# A nanobody interface with HlyU

The target was the transcriptional activator HlyU from Alcaligenaceae.

Target sequence: MKAADAANKESKVEDWTLQARGWVNERNFEIDTSPGEDGYRFQVRVLGFPLMRDSEVFASAEQARAGAVAFLERQFQAPVELE

Starting nanobody, numbered sequentially along the chain: QVQLVESGGGLVQAGGSLRLSCAASGRISSKYLLGWFRQAPGKEREIVGAISHSGRHAYYADSVRGRVTISRDYAQNTVYLQMNSLKPEDTAVYYCAAFVGLRGLNGGPSSGENYWGQGTQVTVSS

All structures and binding outcomes described here were computed, and none was measured in an experiment.

## The CDR2 and CDR3 loops

The first design changed the binder's Ser52 to Asn and Ala58 to Ser in CDR2, and Gly112 to Pro in CDR3. The starting nanobody had no reliable pose from which to read contacts. Binding-wise, the variant was predicted to be improved, and it became the parent on which later designs were built. Asn52 packed against the target's Trp23, Ser58 grazed its Glu26, and Pro112 made no lasting contact. Their contributions could not be separated.

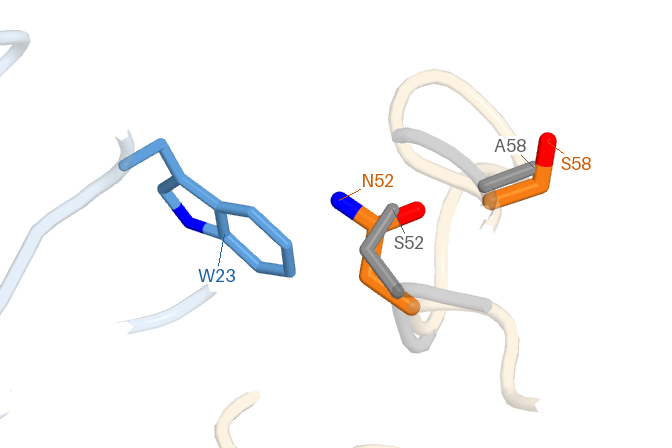
Ser52 to Asn and Ala58 to Ser with target Trp23, showing old side chains in gray, new ones in orange and target residues in blue. In every panel, a dashed line is a polar contact in that particular model; the text goes by what most predictions agree on, which may be fewer bonds.

Next came Asn52 to Glu, Val100 to Ala and Leu102 to Trp. Besides the contact made by Asn52, Val100 had a backbone hydrogen bond to target Arg21, while Leu102 packed on target Phe29, Glu30 and Arg45 and had a backbone hydrogen bond to Glu30. After these substitutions, the binder showed a predicted loss in affinity relative to the parent. No reliable pose remained. The bulky indole may have fitted poorly, although all three positions had been in contact.

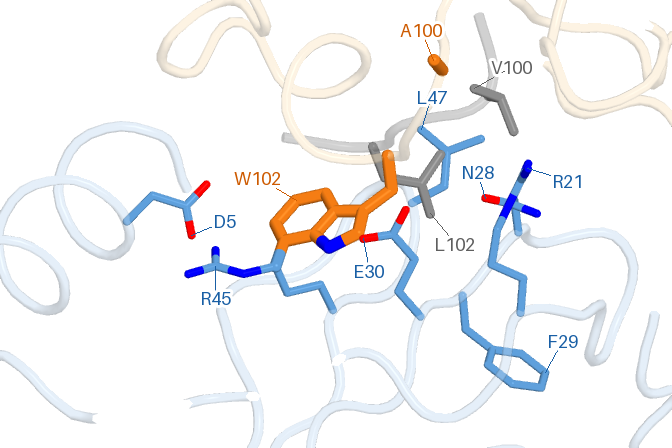
Leu102 to Trp and Val100 to Ala, with target Arg21, Phe29, Glu30 and Arg45.

Leu33 to Asp, in CDR1, was combined with Leu102 to Phe and Arg103 to Asn. Leu33 had rested on the target's Trp23 and Asn28, and both CDR3 residues on its Arg45. Put simply, the combination was expected to make the binder stick less tightly. The pose was again uncertain. A carboxylate in place of a packed leucine could have been costly, but it was not tested alone.

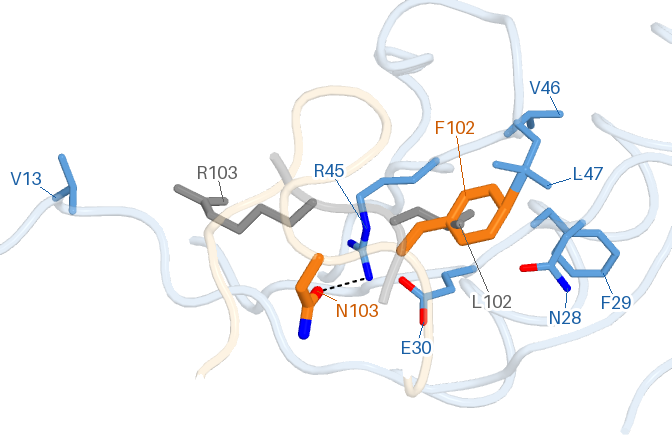
Leu102 to Phe and Arg103 to Asn, with target Phe29, Glu30 and Arg45.

Another design carried Ala50 to Ile, Val100 to Glu and Asn106 to Phe. Ala50 had only brushed target Leu47, Val100 had its bond to Arg21, and Asn106 had no stable partner. Modelled binding was improved, and all three were kept. Ile50 packed on Leu47, plausibly filling space that alanine had left, while the binder's Phe99 lost contact with that residue. Glu100 preserved the backbone bond, and Phe106 had no stable partner either. Elsewhere, the binder's His57 gained packing and a hydrogen bond with target Glu81, and Leu102 reached target Asn28.

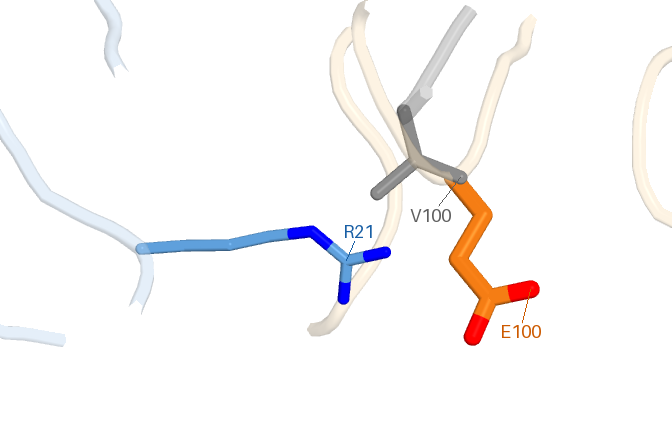
Val100 to Glu, with target Arg21.

## The margins of the interface

Lys31 to Arg in CDR1 and Gly108 to Glu in CDR3 replaced residues that had no consistent contact with the target. Afterwards the binder showed a computed gain in affinity, and this design became the parent. Arg31 lightly touched target Arg21, and Glu108 formed a salt bridge with target Arg45. The binder's Phe106 now packed on target Arg45, Val46 and Pro50. The charge pair may have drawn this stretch of CDR3 onto the surface, though a role for Arg31 could not be excluded.

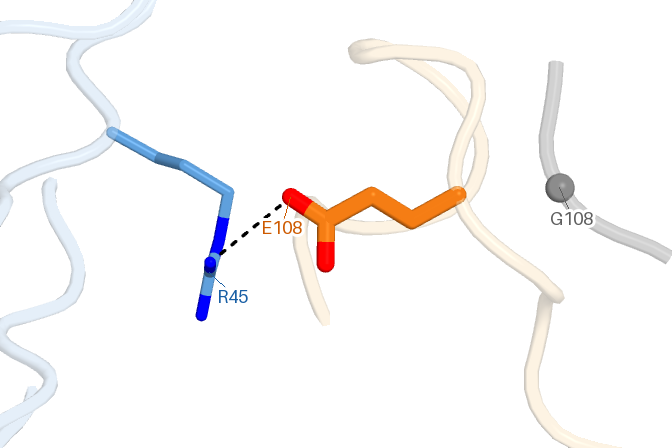
Gly108 to Glu, with target Arg45.

Asn114 to Asp altered a CDR3 residue that had not engaged the target. This substitution was predicted to make the binder stick more tightly, and it was carried forward. Asp114 did not engage the target either, so the contacts offered no explanation.

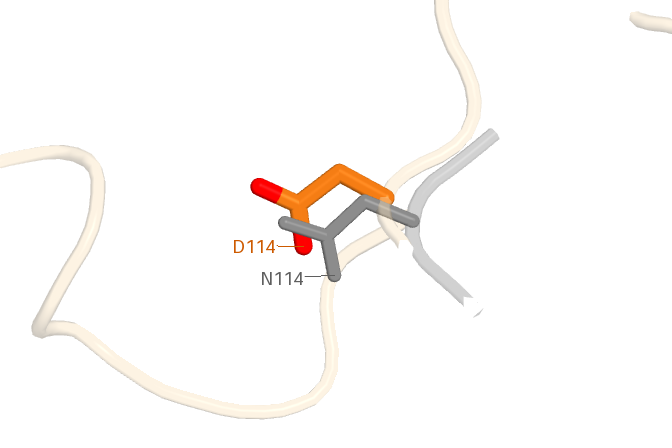
Asn114 to Asp, with no target residue near enough to draw.

## CDR1, CDR2 and the strand edge

Leu33 to Gly was made together with Ser58 to Asn and Tyr59 to Val. Leu33 had packed on target Trp23 and Asn28, Ser58 had a backbone hydrogen bond to target Glu26, and Tyr59 had lain against target Arg27 and Leu47. In the prediction, binding was severely impaired. The design had no dependable pose, probably because shrinking both the leucine and the tyrosine removed too much packing surface.

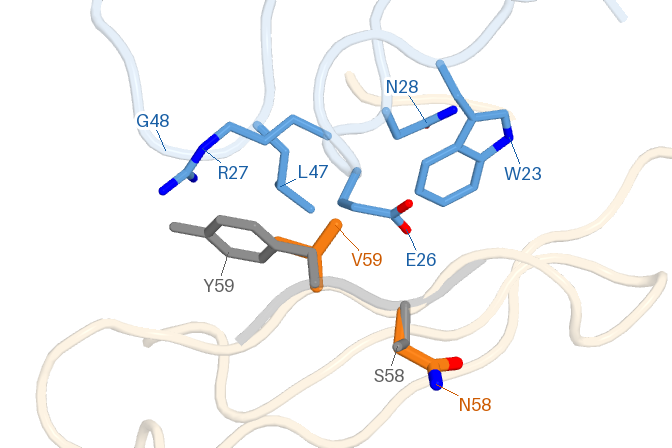
Tyr59 to Val and Ser58 to Asn, with target Glu26, Arg27 and Leu47.

Leu34 to Met changed a CDR1 residue without a steady target partner. The binder showed approximate parity with the parent in predicted affinity, and Leu34 was retained. Methionine also made no steady contact, consistent with a mild hydrophobic exchange outside the interface.

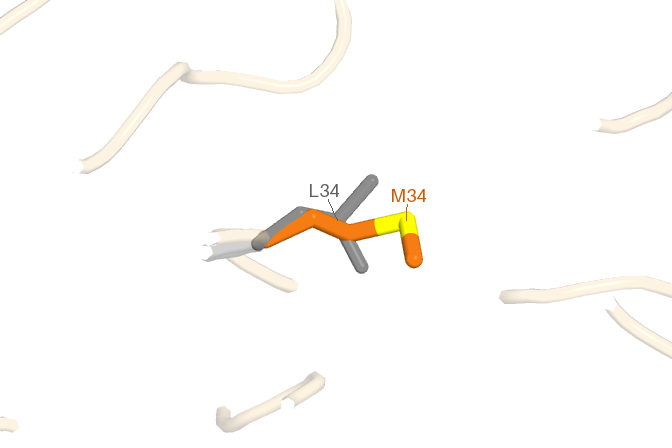
Leu34 to Met, with no target residue near enough to draw.

## CDR3 and the charged contacts

Arg56 to Lys, Gly101 to Asp and Arg103 to Asn were introduced together. Arg56 had formed a salt bridge with target Glu81, and Gly101 had skimmed target Arg21 and Glu30. Arg103 by now formed a salt bridge with target Asp32 while packing on Arg45, despite their like charges. The set was expected to make the binder stick far less tightly. Lys56 preserved its bridge and Asp101 kept the same light contacts, but Asn103 lost Asp32 and merely grazed Glu30 and Arg45. The lost bridge was a likely cause, perhaps compounded by a new negative charge near Glu30.

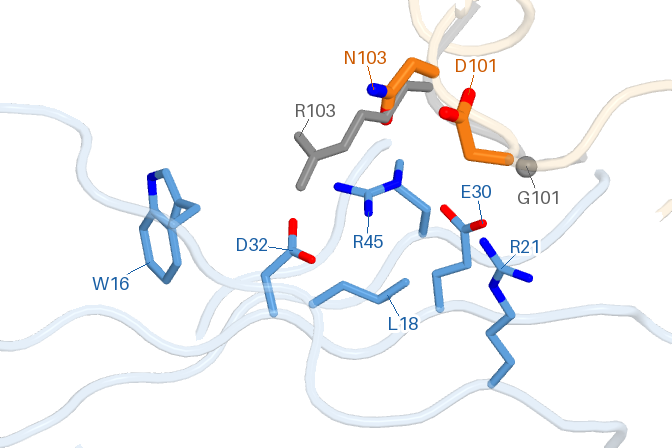
Arg103 to Asn and Gly101 to Asp, with target Arg21, Glu30, Asp32 and Arg45.

Phe99 to Leu replaced a CDR3 residue that no longer held any target contact. Predicted binding was improved, and the variant became the parent. Leu99 itself stayed off the target, but the binder's Arg31 gained a backbone hydrogen bond to target Arg21. The smaller side chain may have let the neighbouring loops settle differently.

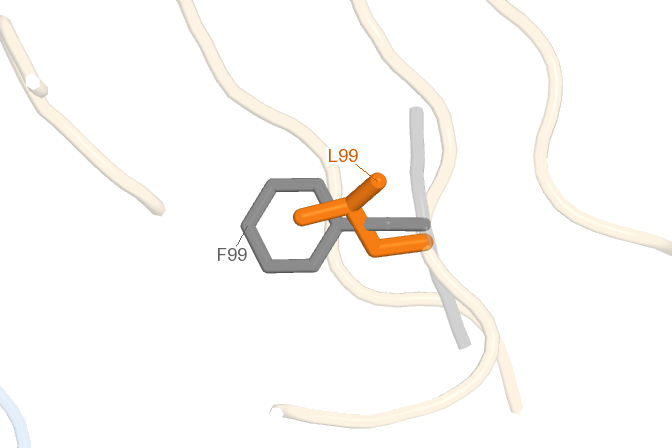
Phe99 to Leu, with no target residue near enough to draw.

His57 to Phe was joined by Leu102 to Phe and Phe106 to Gly. His57 had packed on target Trp23 and Glu81 and hydrogen-bonded to Glu26 and Glu81. Leu102 had touched target Asn28, Phe29, Glu30, Arg45 and Leu47, and Phe106 had covered target Arg45, Val46, Pro50 and Leu51. After these substitutions, the binder showed a large loss in computed affinity. It could not be placed reliably. Phenylalanine lacks histidine's hydrogen-bonding nitrogens and glycine has no side chain to pack, so several anchors were probably disturbed at once.

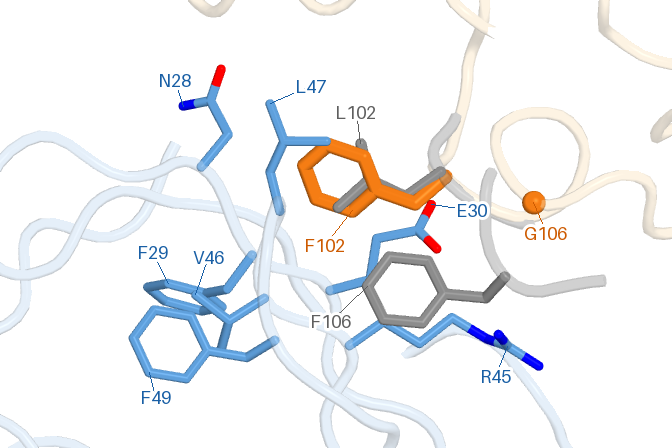
Leu102 to Phe and Phe106 to Gly, with target Phe29, Arg45, Val46 and Leu47.

Leu102 to Phe also appeared with Glu100 to Arg and Glu108 to Ser. Leu102 had the same contacts as before, Glu100 held the backbone bond to target Arg21, and Glu108 the bridge to target Arg45. This trio was predicted to make the binder stick much less tightly. No trustworthy pose emerged. Removing two acidic residues that faced target arginines may have hurt, as may the ring at position 102.

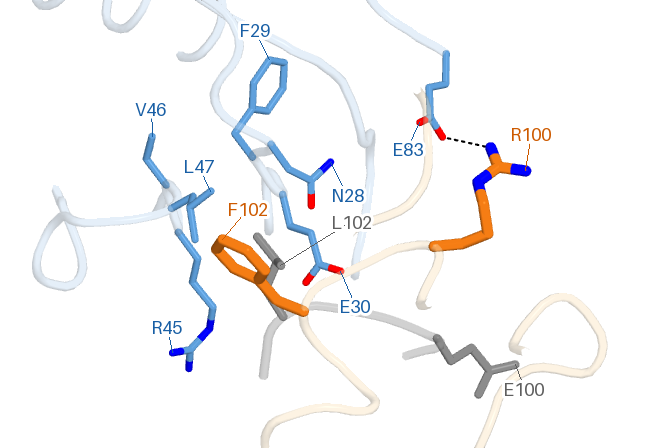
Leu102 to Phe and Glu100 to Arg, with target Phe29, Glu30, Arg45 and Glu83.

## Around the target's Glu26 and Glu30

His57 to Asn, made alone, replaced the ring that contacted target Trp23, Glu26 and Glu81. Binding-wise, the modelled variant was essentially unchanged, and the parent stood. Asn57 still packed on Trp23 and hydrogen-bonded to Glu81, but both it and the binder's Ser58 lacked the former bonds to Glu26. The binder's framework may have compensated, since its Arg65 formed a salt bridge with Glu26 and its Ile47 packed on target Leu47.

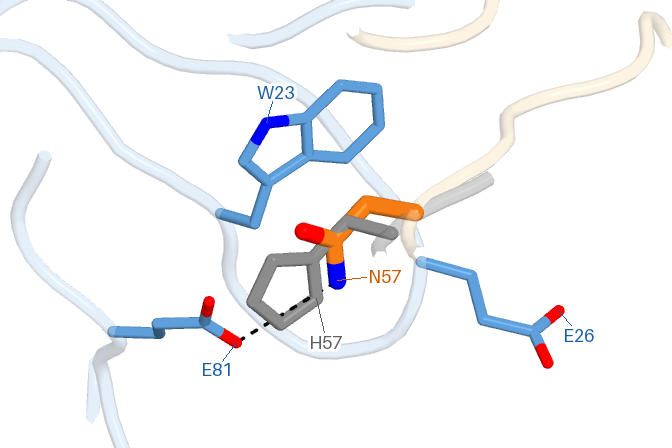
His57 to Asn, with target Trp23, Glu26 and Glu81.

Leu102 to Tyr changed only the residue lying between the target's Asn28 to Glu30 strand and its Arg45 and Leu47. The binder then showed a steep loss in predicted affinity. Tyr102 packed on the same residues and hydrogen-bonded to Asn28 and the strand's backbone, yet the binder's His57 and Ser58 lost their bonds to target Glu26. The larger ring probably displaced the binder, a reading consistent with the earlier designs containing Phe or Trp here.

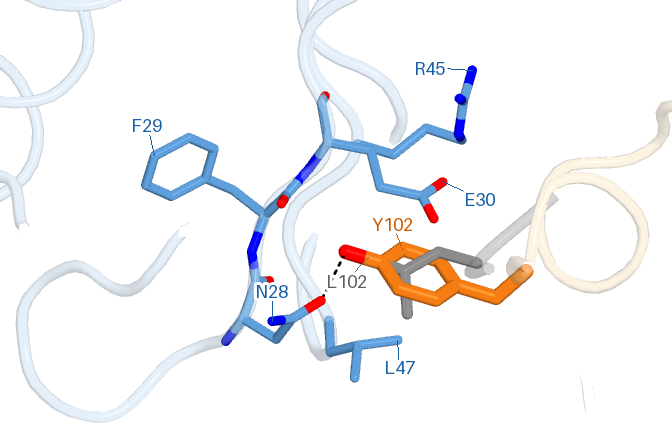
Leu102 to Tyr, with target Asn28, Phe29, Glu30, Arg45 and Leu47.

Arg56 to His and Arg103 to Phe replaced the residues that bridged to target Glu81 and Asp32, respectively. Put simply, the pair was expected to make the binder stick far less tightly. His56 only brushed target Glu26, and Phe103 packed on Arg45. Both bridges were gone, along with the bridge from binder Glu108 to Arg45 and the bond from binder Arg31 to Arg21. Aromatic packing apparently could not stand in for charge pairing.

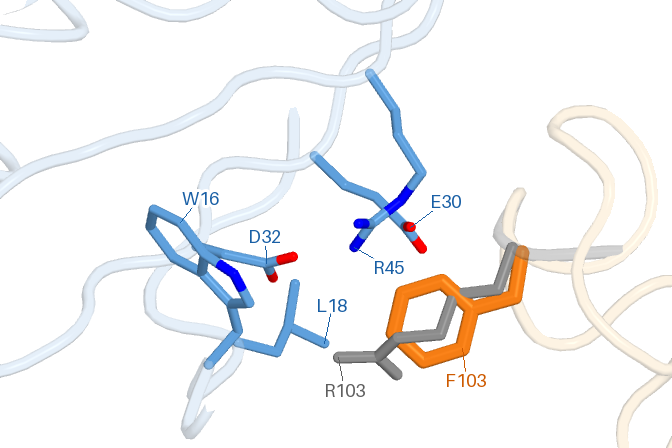
Arg103 to Phe, with target Glu30, Asp32 and Arg45.

Gly101 to Tyr was paired with Arg103 to Gln. The glycine had lightly touched target Arg21 and Glu30, and the arginine had engaged target Asp32 and Arg45. Computed binding was greatly impaired. Tyr101 packed on target Leu18, Arg21 and Glu30, while Gln103 kept Arg45 but lost the Asp32 bridge. The binder's Ile50 also left target Leu47, and its Phe106 left target Pro50. Either the added bulk or the missing charge could have been responsible.

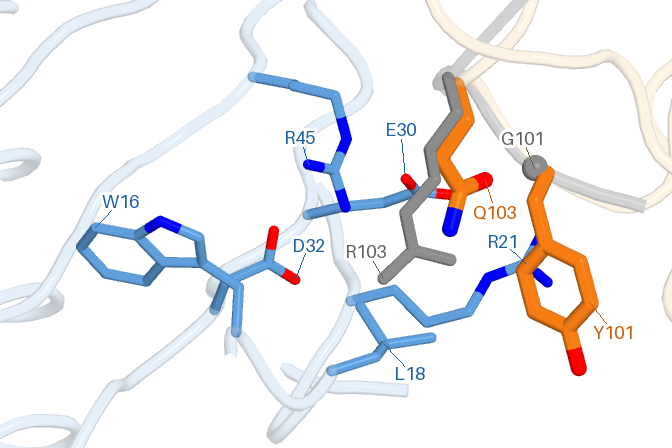
Arg103 to Gln and Gly101 to Tyr, with target Leu18, Arg21, Glu30, Asp32 and Arg45.

## The whole interface

The best design was the parent established by Phe99 to Leu, which also carried Arg31, Ile50, Asn52, Ser58, Glu100, Phe106, Glu108, Pro112 and Asp114. It had a confidently modelled interface and was predicted to bind far better than the starting nanobody.

Final sequence: QVQLVESGGGLVQAGGSLRLSCAASGRISSRYLLGWFRQAPGKEREIVGIINHSGRHSYYADSVRGRVTISRDYAQNTVYLQMNSLKPEDTAVYYCAALEGLRGLFGEPSSPEDYWGQGTQVTVSS

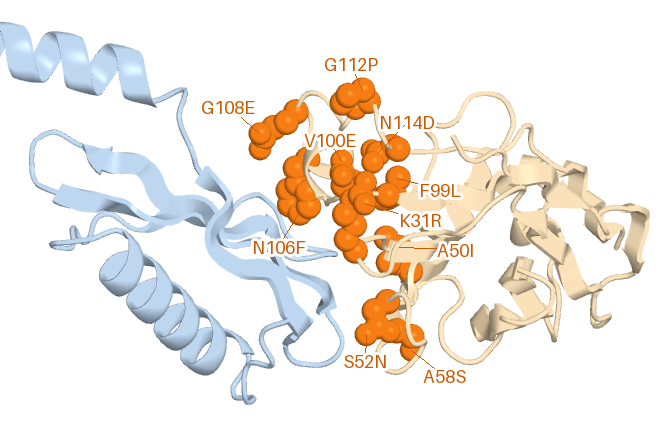
The final complex, with the target in pale blue, the binder in pale orange and side chains that differ from the start as orange spheres.

The predictions favored a compact aliphatic residue, leucine, at binder position 102, against the target's Asn28 to Glu30 strand, Arg45 and Leu47. Around it they favored hydrophobic packing: Leu33 on target Asn28, Ile50 and Tyr59 on target Leu47, and Phe106 across target Val46, Pro50 and Leu51. Near target Trp23, Glu26 and Glu81, they favored polar binder residues, namely Asn52, Ser58 and either His or Asn at 57.

The favored charges were complementary, with binder Arg56 facing Glu81, Arg103 facing Asp32 and Glu108 facing Arg45. Binder positions 31 and 100 held target Arg21 through backbone hydrogen bonds. The predictions disfavored an aromatic ring at 102 and, on the evidence of combined substitutions only, losing the charge at 103, enlarging Gly101 or trimming the hydrophobic side chains at 33, 59 and 106.